# Binder design against glycine cleavage system H protein 2

The target was glycine cleavage system H protein 2 from Aquifex aeolicus.

Target sequence: MAEKVEEYRGCVIPKDLYYDIENQVWFKVNEDGTVTVGVTDIGQARAGKIINIRIKPPGKYVKKGKPVASLESGKWAGPVPADIEGEVVERNEKLFDKPDLINEDPYGEGWIAKLKPANLERDLQDLVTGEEAVQKLKEYIEREDVNCGEERAQISKKFYK

Starting binder sequence: MDVELEIVPLPDGVTPPAGPEKDEDNNHYLYIVAGDLLYETRAEDVTDDAVLREAFNASYDYLEQHIEDFDDLI

Structure prediction before any mutation:
Amino acid sequence: MAEKVEEYRGCVIPKDLYYDIENQVWFKVNEDGTVTVGVTDIGQARAGKIINIRIKPPGKYVKKGKPVASLESGKWAGPVPADIEGEVVERNEKLFDKPDLINEDPYGEGWIAKLKPANLERDLQDLVTGEEAVQKLKEYIEREDVNCGEERAQISKKFYK
Amino acid sequence: MDVELEIVPLPDGVTPPAGPEKDEDNNHYLYIVAGDLLYETRAEDVTDDAVLREAFNASYDYLEQHIEDFDDLI
């Protein structure tokens, strides 16, 4: 049986998520049909310490490709695009006090928002998952010369089982 | 805290800087990427995260009031 996650240069890559490679955003399809959105381990490593976040409130409709959130590090501020069009149904309010949870636990406590998709099957077609995502994310790591750190990867792999 | 905001169009073919640059007066720039534009905001005496958070929040509030559909950009 293949492992649920891949590690490359200390970056953890879950195999069961959908990815926007260039923006380093992950999407998890939940059992209730909602989609959870977050920033990848690769994305947090590139951004540095996240010091602020603004997240669209529950009830807000987000068109495909438009921001669901805005992130600030000490380097820059910019959008987190939602590749899944839909209504925000929940946001992670812990991030307002502890935005660096995105750095510490990007696939767990660092989740950003949950969307109710308008057309999930359509929007997933533009995303990658599984072994294709692993290959493309490794290529991204090489192209952008990213290193996420060995010790963090061991912790992340342990909890993502 | 007073935040001085300057809006600088992104030059064609230029990738935005990765983070704030300091000038000779040790001032900090925060770069806000919104759509095809780069907004540069400057906050004097910025030395910690709390001041940078206030600078971004103030800049966001200003831009949202002056740019149509700003929340579609960032």

All structures and effects on binding described here were computed predictions, and none was measured.

## A18L, V33I and D49K

A18L, V33I and D49K together: probably a much worse binder than the starting design, the first incumbent. Binder A18 had grazed target K75 and W76, V33 had hydrogen-bonded to target A77 backbone to backbone, and D49 had formed a salt bridge with target K49. The variant could not be placed reliably. Putting lysine opposite lysine may have caused repulsion, but the swaps were not tested separately.

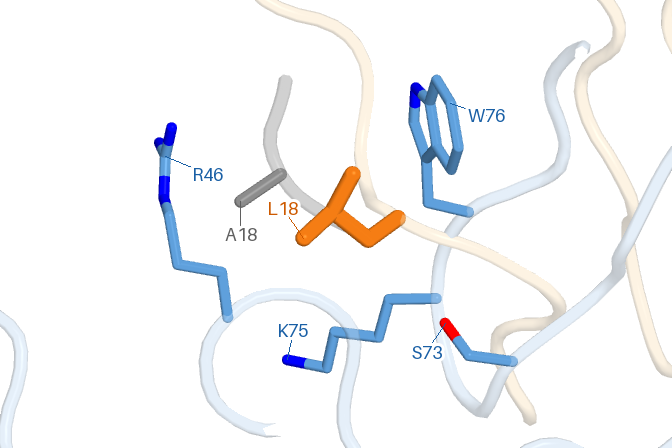
Binder A18L near target R46, S73, K75 and W76, with the old side chain gray, the new one orange and target residues blue. The close-ups each come from a single predicted structure, whose polar contacts are dashed; the text follows the consensus of the predictions, so the two can differ.

## A18N, Y31L and F56N

The A18N, Y31L, F56N variant was predicted to bind far less avidly than the incumbent. Binder Y31 had shared a backbone hydrogen bond with target A77, while F56, on the first helix, had lain against target R54, E72 and A77. No dependable complex emerged. Asparagine offers much less nonpolar surface than phenylalanine, though the swaps in the strands could also have mattered.

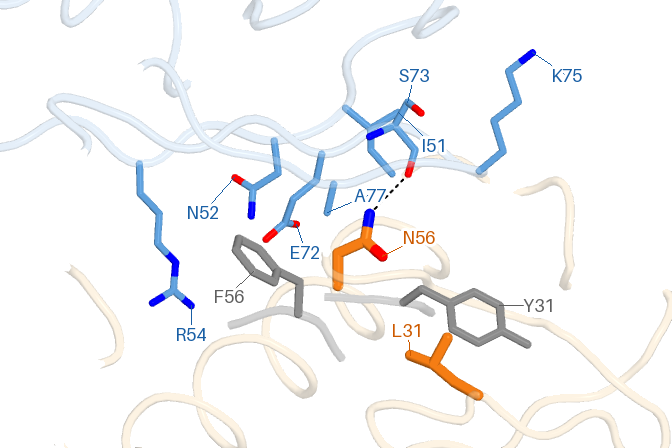
Binder F56N and Y31L with target I51, N52, R54, E72 and A77.

## Y60W

With Y60W present, the binder's hold was expected to loosen. Binder Y60 had rested against target R54 from the first helix, and with tryptophan the binding arrangement became uncertain. Since both residues are aromatic, the larger ring or the missing hydroxyl may have been responsible.

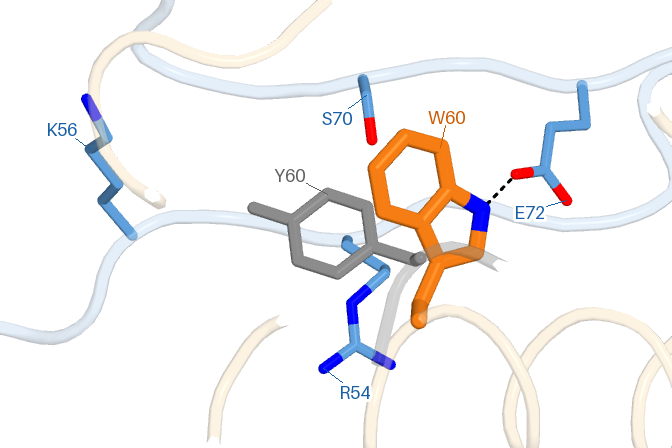
Binder Y60W near target R54, K56, S70 and E72.

## D49E, R53H and D71P

D49E, R53H and D71P together: probably a far weaker binder. Besides the salt bridge at binder D49, these swaps affected R53, which had touched target I51 and N52, and loop residue D71, which had a backbone hydrogen bond to target K56 and a salt bridge to target K60. The variant found no convincing position. Proline removes a charge and restricts the backbone, but its share of the loss was unknown.

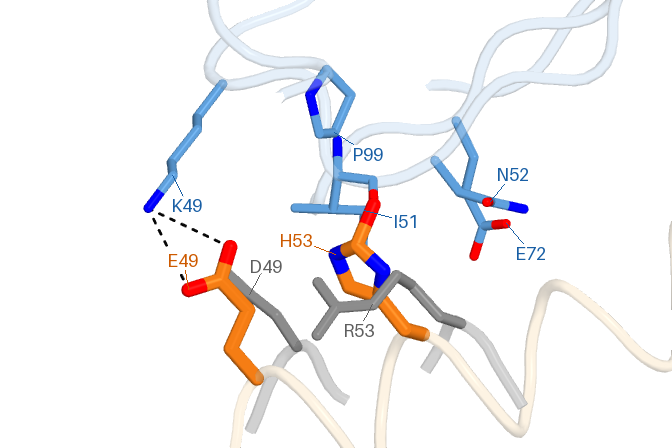
Binder R53H and D49E near target K49, I51, N52 and E72.

## Y62L

The Y62L variant was predicted to bind more avidly than the incumbent, and it took over that role. Neither residue at this position in the first helix touched the target consistently, yet the binder shifted. Its Y31 and V33 lost their backbone bonds to target A77, and its L30 left target W76. In exchange, binder P20 reached target W76, F56 reached target I51, and Y60 hydrogen-bonded to target E72. The benefit was presumably indirect, perhaps through the seating of the helix.

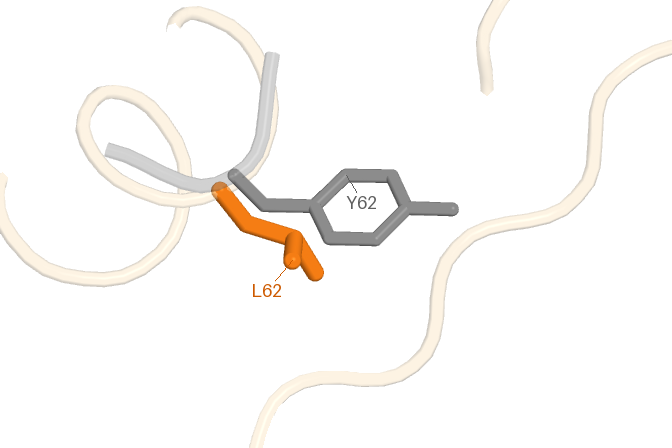
Binder Y62L, with no target residue close enough to be drawn.

## G19Q, Y60F and D71Q

Given G19Q, Y60F and D71Q, the hold was predicted to loosen sharply. Binder G19 had skimmed target K75, W76 and A77, Y60 had bonded to target E72, and D71 had formed salt bridges with target K56 and K60. The modelled complex was unreliable. Added bulk, a lost hydroxyl and a lost charge were all plausible causes.

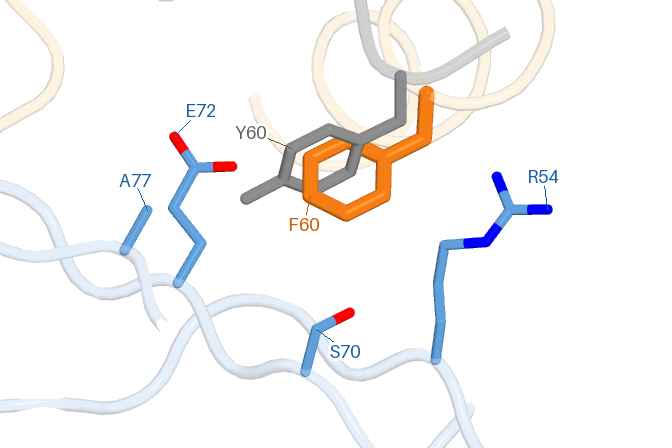
Binder Y60F near target R54, S70, E72 and A77.

## P20Y and F56K

P20Y with F56K: probably a much poorer binder. Binder P20 had nestled against target K75 and W76, and F56 against target I51, E72 and A77. No trustworthy placement remained. Tyrosine may have crowded the first site, or lysine may have been a poor substitute for a flat, nonpolar ring at the second.

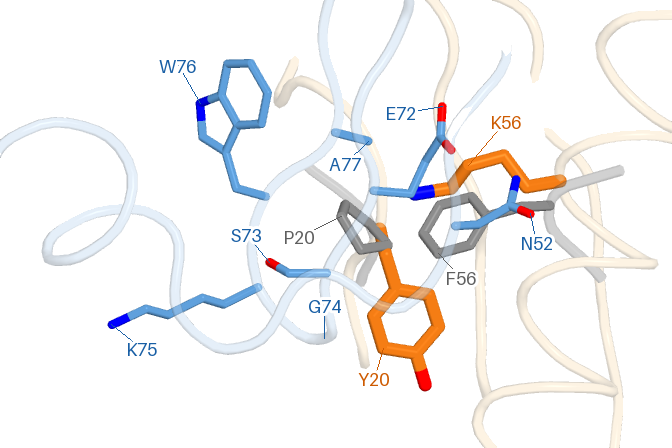
Binder F56K and P20Y, laid onto the earlier design's pose, near target N52, E72, K75, W76 and A77.

## K22F and L52M

The K22F, L52M variant was expected to bind less avidly than the incumbent. Binder position 22, previously without a lasting contact, now brushed target G74. Binder M52 kept leucine's contact with target I51 and also reached G74. Despite other small gains, binder F56 left target I51 and Y60 lost its bond to target E72, which may have outweighed the additions.

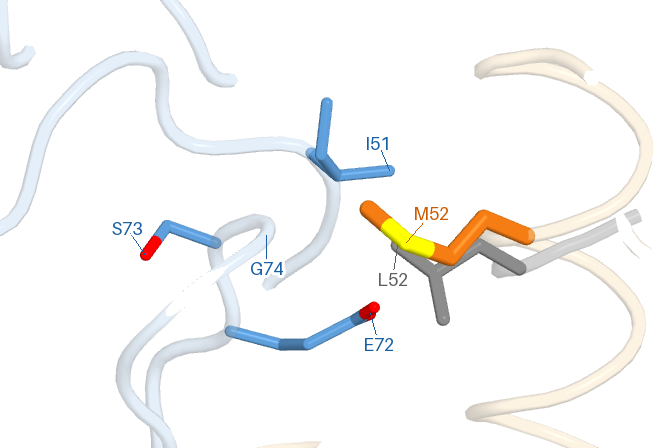
Binder L52M near target I51, E72, S73 and G74.

## L10V, A18M and P20V

With L10V, A18M and P20V in place, the hold was predicted to tighten, and this variant became the incumbent. Binder position 10, in a loop, remained without a regular contact. On the second strand, V20 preserved proline's contacts with target K75 and W76, while M18 settled against target A77, which alanine had only grazed. Binder I74 gained contact with target S70, and N57 lost a bond to target R54. Methionine's reach and valine's preference for strands may both have helped.

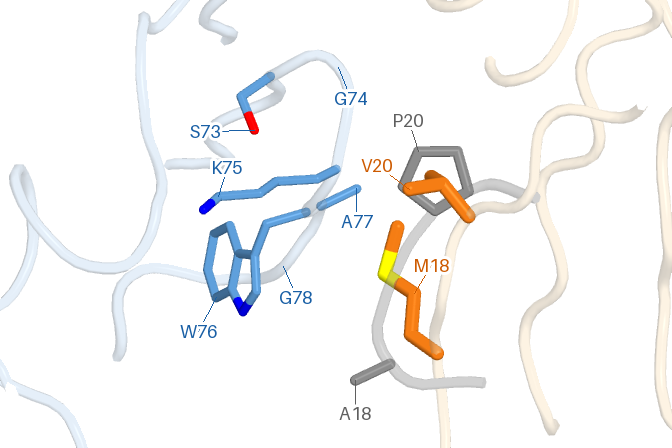
Binder P20V and A18M near target K75, W76, A77 and G78.

## V20T and I74A

V20T with I74A: probably a better binder, and the new incumbent. Threonine resembles valine in shape but carries a hydroxyl, and binder T20 hydrogen-bonded to target E72 while touching target W76 and A77. At the binder's C-terminus, A74 kept the backbone bond to target K56 but gave up isoleucine's contacts with target S70 and G78. Binder M18 took these over, suggesting that alanine had made room. Binder P17 also reached target P79, although F56 and N57 lost some contacts.

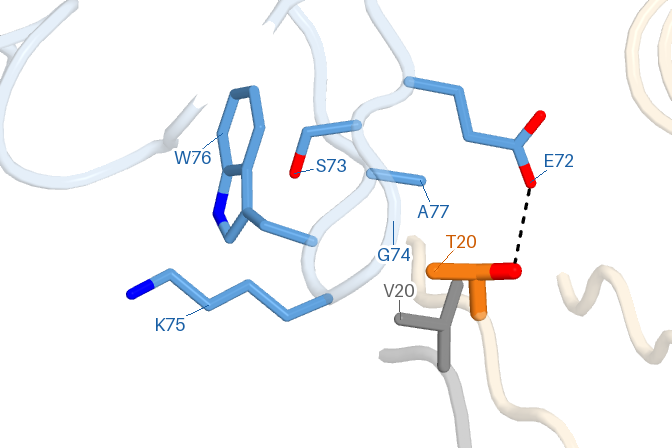
Binder V20T near target E72, K75, W76 and A77.

## F56N

The F56N variant was predicted to bind far less avidly than the incumbent. The binder's phenylalanine had spanned target N52, R54 and E72. Asparagine hydrogen-bonded to N52 and E72 but no longer touched R54, and binder M18 left target S70. This lone swap suggested that new hydrogen bonds could not replace the ring's broad coverage.

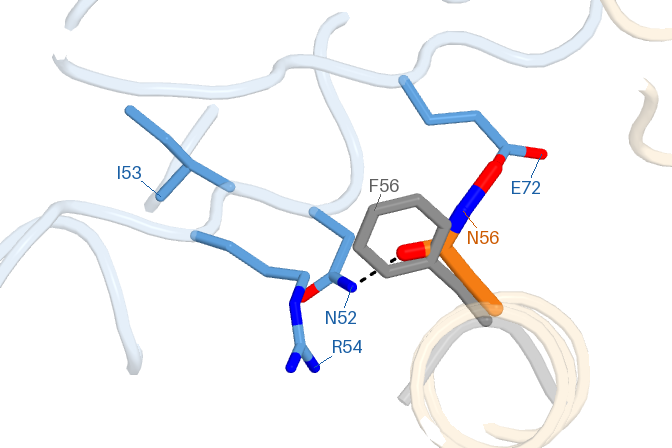
Binder F56N with target N52, I53, R54 and E72.

## H28F

Once H28F was introduced, the hold was expected to loosen. In the incumbent, binder H28 on the third strand touched and hydrogen-bonded to target E72. Phenylalanine, which cannot donate such a bond, made no persistent contact, and binder P17 and M18 both left target P79. The position seemed to need a polar partner for the glutamate.

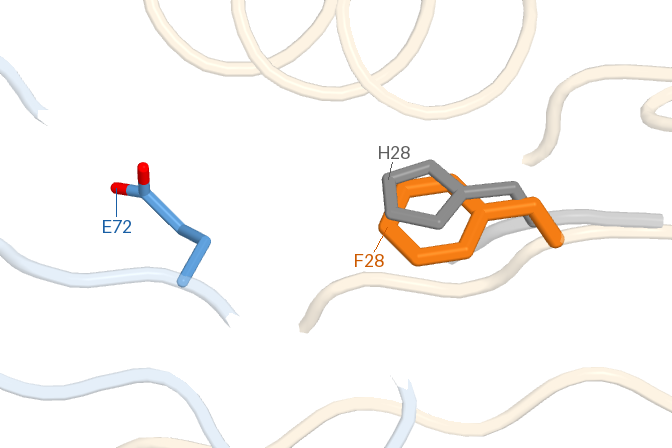
Binder H28F beside target E72.

## L52Q, F56L and A74F

L52Q, F56L and A74F together: probably a far worse binder. Binder Q52 still touched target I51, and F74 retained the backbone bond to target K56. Binder L56 gained target I51 but lost R54. Although binder Y60 bonded to target E72, T20 and H28 both stopped doing so. Disruption around that glutamate may have explained the loss, but no single swap could be blamed.

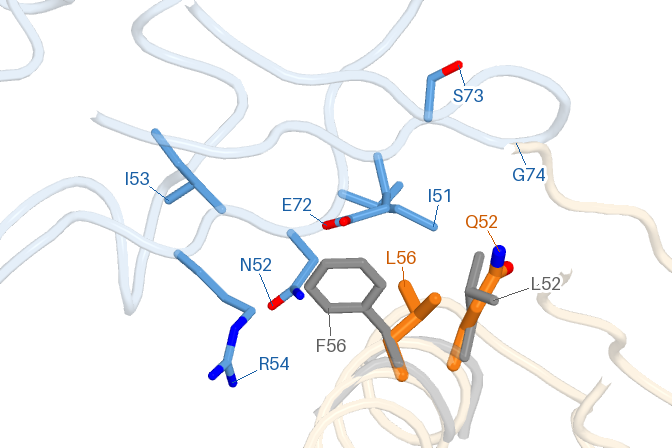
Binder F56L and L52Q near target I51, N52, R54 and E72.

## A74I

The A74I variant was predicted to bind less avidly than the incumbent. The restored isoleucine kept its backbone bond to target K56 and regained target S70, while binder M18 lost S70 and the bonds from T20 and H28 to target E72 disappeared. This reversal indicated that alanine was useful in its own right, at least alongside T20.

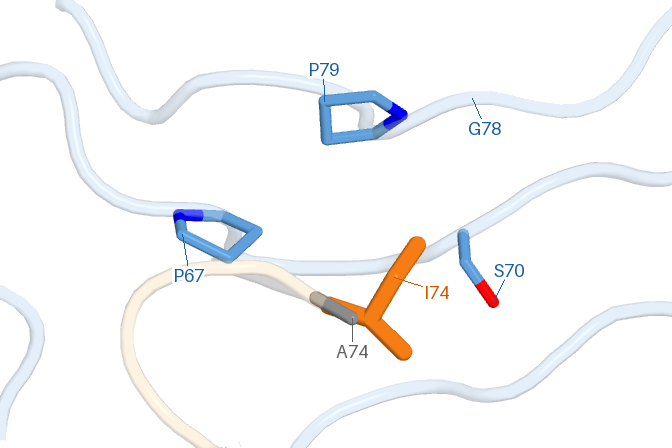
Binder A74I near target P67, S70, G78 and P79.

## A74F

With A74F alone, the hold was predicted to loosen. Binder F74 maintained the bond to target K56 and added contact with target P67. Binder N57 and Y60 gained hydrogen bonds, while D72 left target K66. These contacts did not clearly explain the decline, but both bulky replacements for alanine had now fared worse.

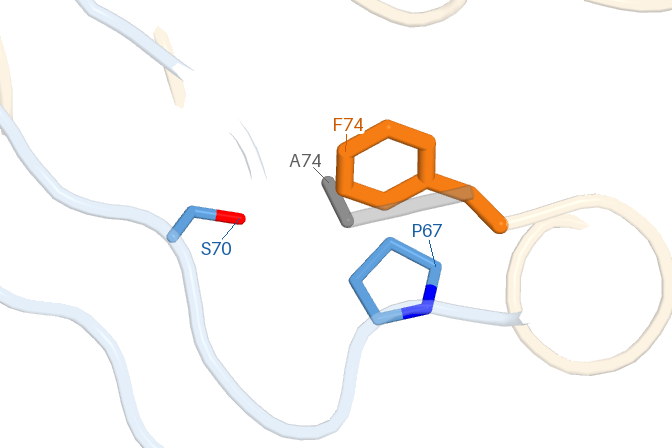
Binder A74F near target P67 and S70, with the old binder laid onto the new pose.

## H28E

H28E: probably a much weaker binder. The histidine that had bonded to target E72 became a glutamate, and the complex could no longer be modelled with confidence. Repulsion between the carboxylates, on top of the lost donor, would explain why this swap cost more than phenylalanine had.

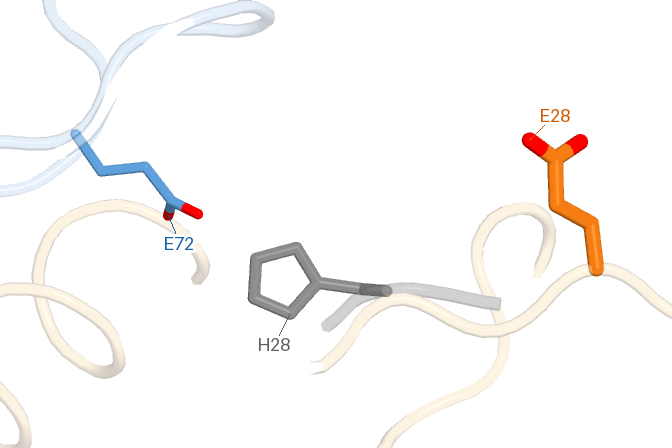
Binder H28E, laid onto the earlier design's pose, beside target E72.

## H28R, L52K and F56Q

The H28R, L52K, F56Q variant was expected to bind far less avidly than the incumbent. Binder H28 and F56 had both met target E72, and L52 had leaned on target I51. Although positive charges near a glutamate might seem attractive, no credible arrangement resulted. Losing the ring at position 56 may have been enough, so the basic residues could not be judged individually.

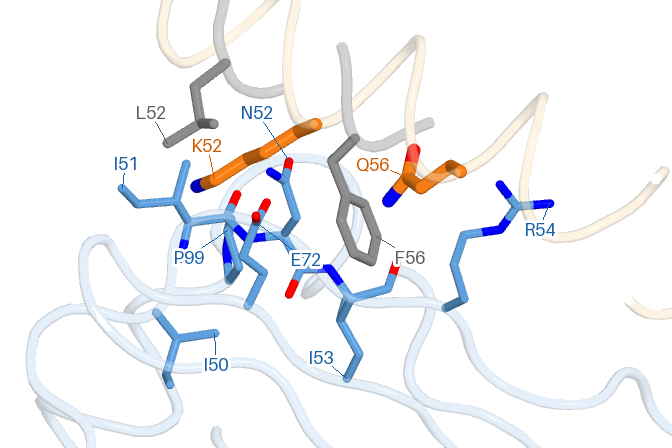
Binder F56Q and L52K, laid onto the earlier design's pose, near target I51, N52, R54 and E72.

## L52R

Provided L52R was present, the hold was predicted to tighten, making this variant the incumbent. Binder R52 preserved leucine's contact with target I51 and added a salt bridge to target E72. Binder H28 lay less closely against E72 but kept its hydrogen bond. Arginine apparently served both needs, with a nonpolar stem for the isoleucine and a charged tip for the glutamate.

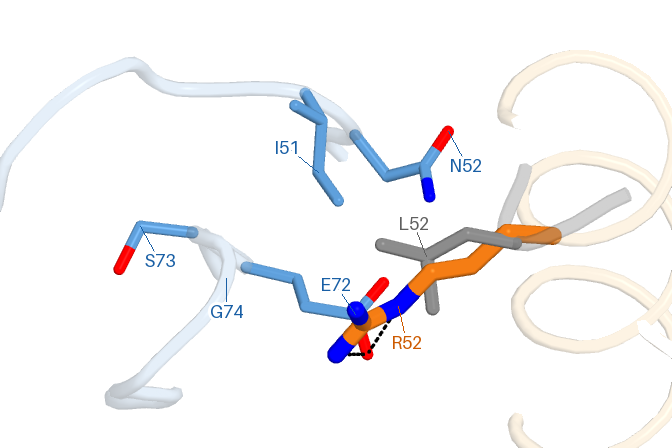
Binder L52R near target I51, N52, E72 and G74.

## R52M, R53K and F56S

R52M, R53K and F56S together: probably a worse binder. Binder M52 touched target I51 but lost the salt bridge to E72. Binder K53 kept arginine's bond to the backbone of target F96 but lost its backbone bond and salt bridge with target D97. Binder S56 hydrogen-bonded to target N52 and E72, yet no longer covered I53 or R54. Each swap gave something up, and gains elsewhere evidently did not compensate.

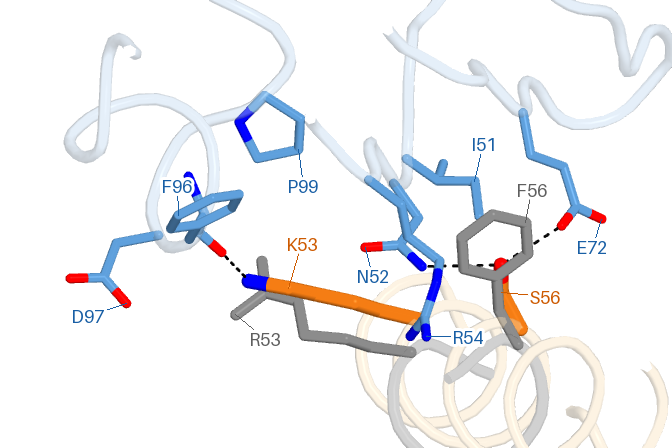
Binder R53K and F56S near target N52, R54, E72, F96 and D97.

## What the predictions favored

The best design was the L52R variant, predicted to bind far better than the start. It carried L10V, A18M, P20T, L52R, Y62L and I74A.

Final binder sequence: MDVELEIVPVPDGVTPPMGTEKDEDNNHYLYIVAGDLLYETRAEDVTDDAVRREAFNASYDLLEQHIEDFDDLA

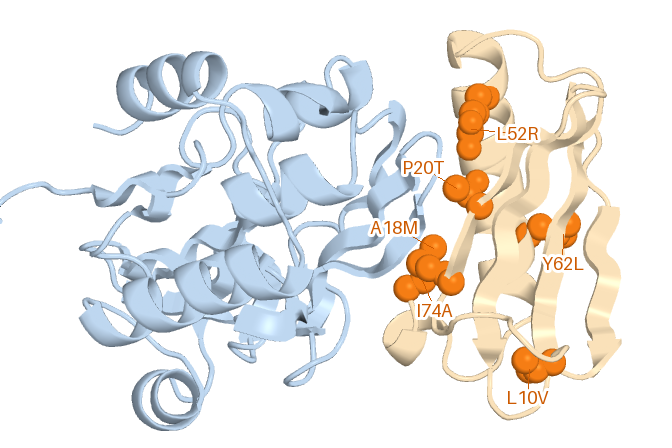
The final complex, with the target pale blue, the binder pale orange and side chains that differ from the start shown as orange spheres.

The predictions favored surrounding target E72 with hydrogen-bond donors and positive charge, supplied by binder T20, H28 and R52. They also favored a broad aromatic ring at binder position 56, covering target N52, I53, R54 and E72. A long, flexible methionine at binder position 18 suited target S70, A77, G78 and P79, with a small residue at position 74 whose backbone bonded to target K56. Leucine was preferred over tyrosine at binder position 62, away from the contact surface.

Around this center, the modelled interface paired binder R53 with target D97, D61 with target R54, and D71 with target K60, while binder Y60 rested against R54. The individual value of those salt bridges was not tested.

The clearest things to avoid, according to the predictions, were an acidic or purely nonpolar residue at binder position 28, bulk at 74, tryptophan at 60 and a small polar residue at 56. Every variant that gave up binder F56 was predicted to bind worse, even when its replacement made new hydrogen bonds.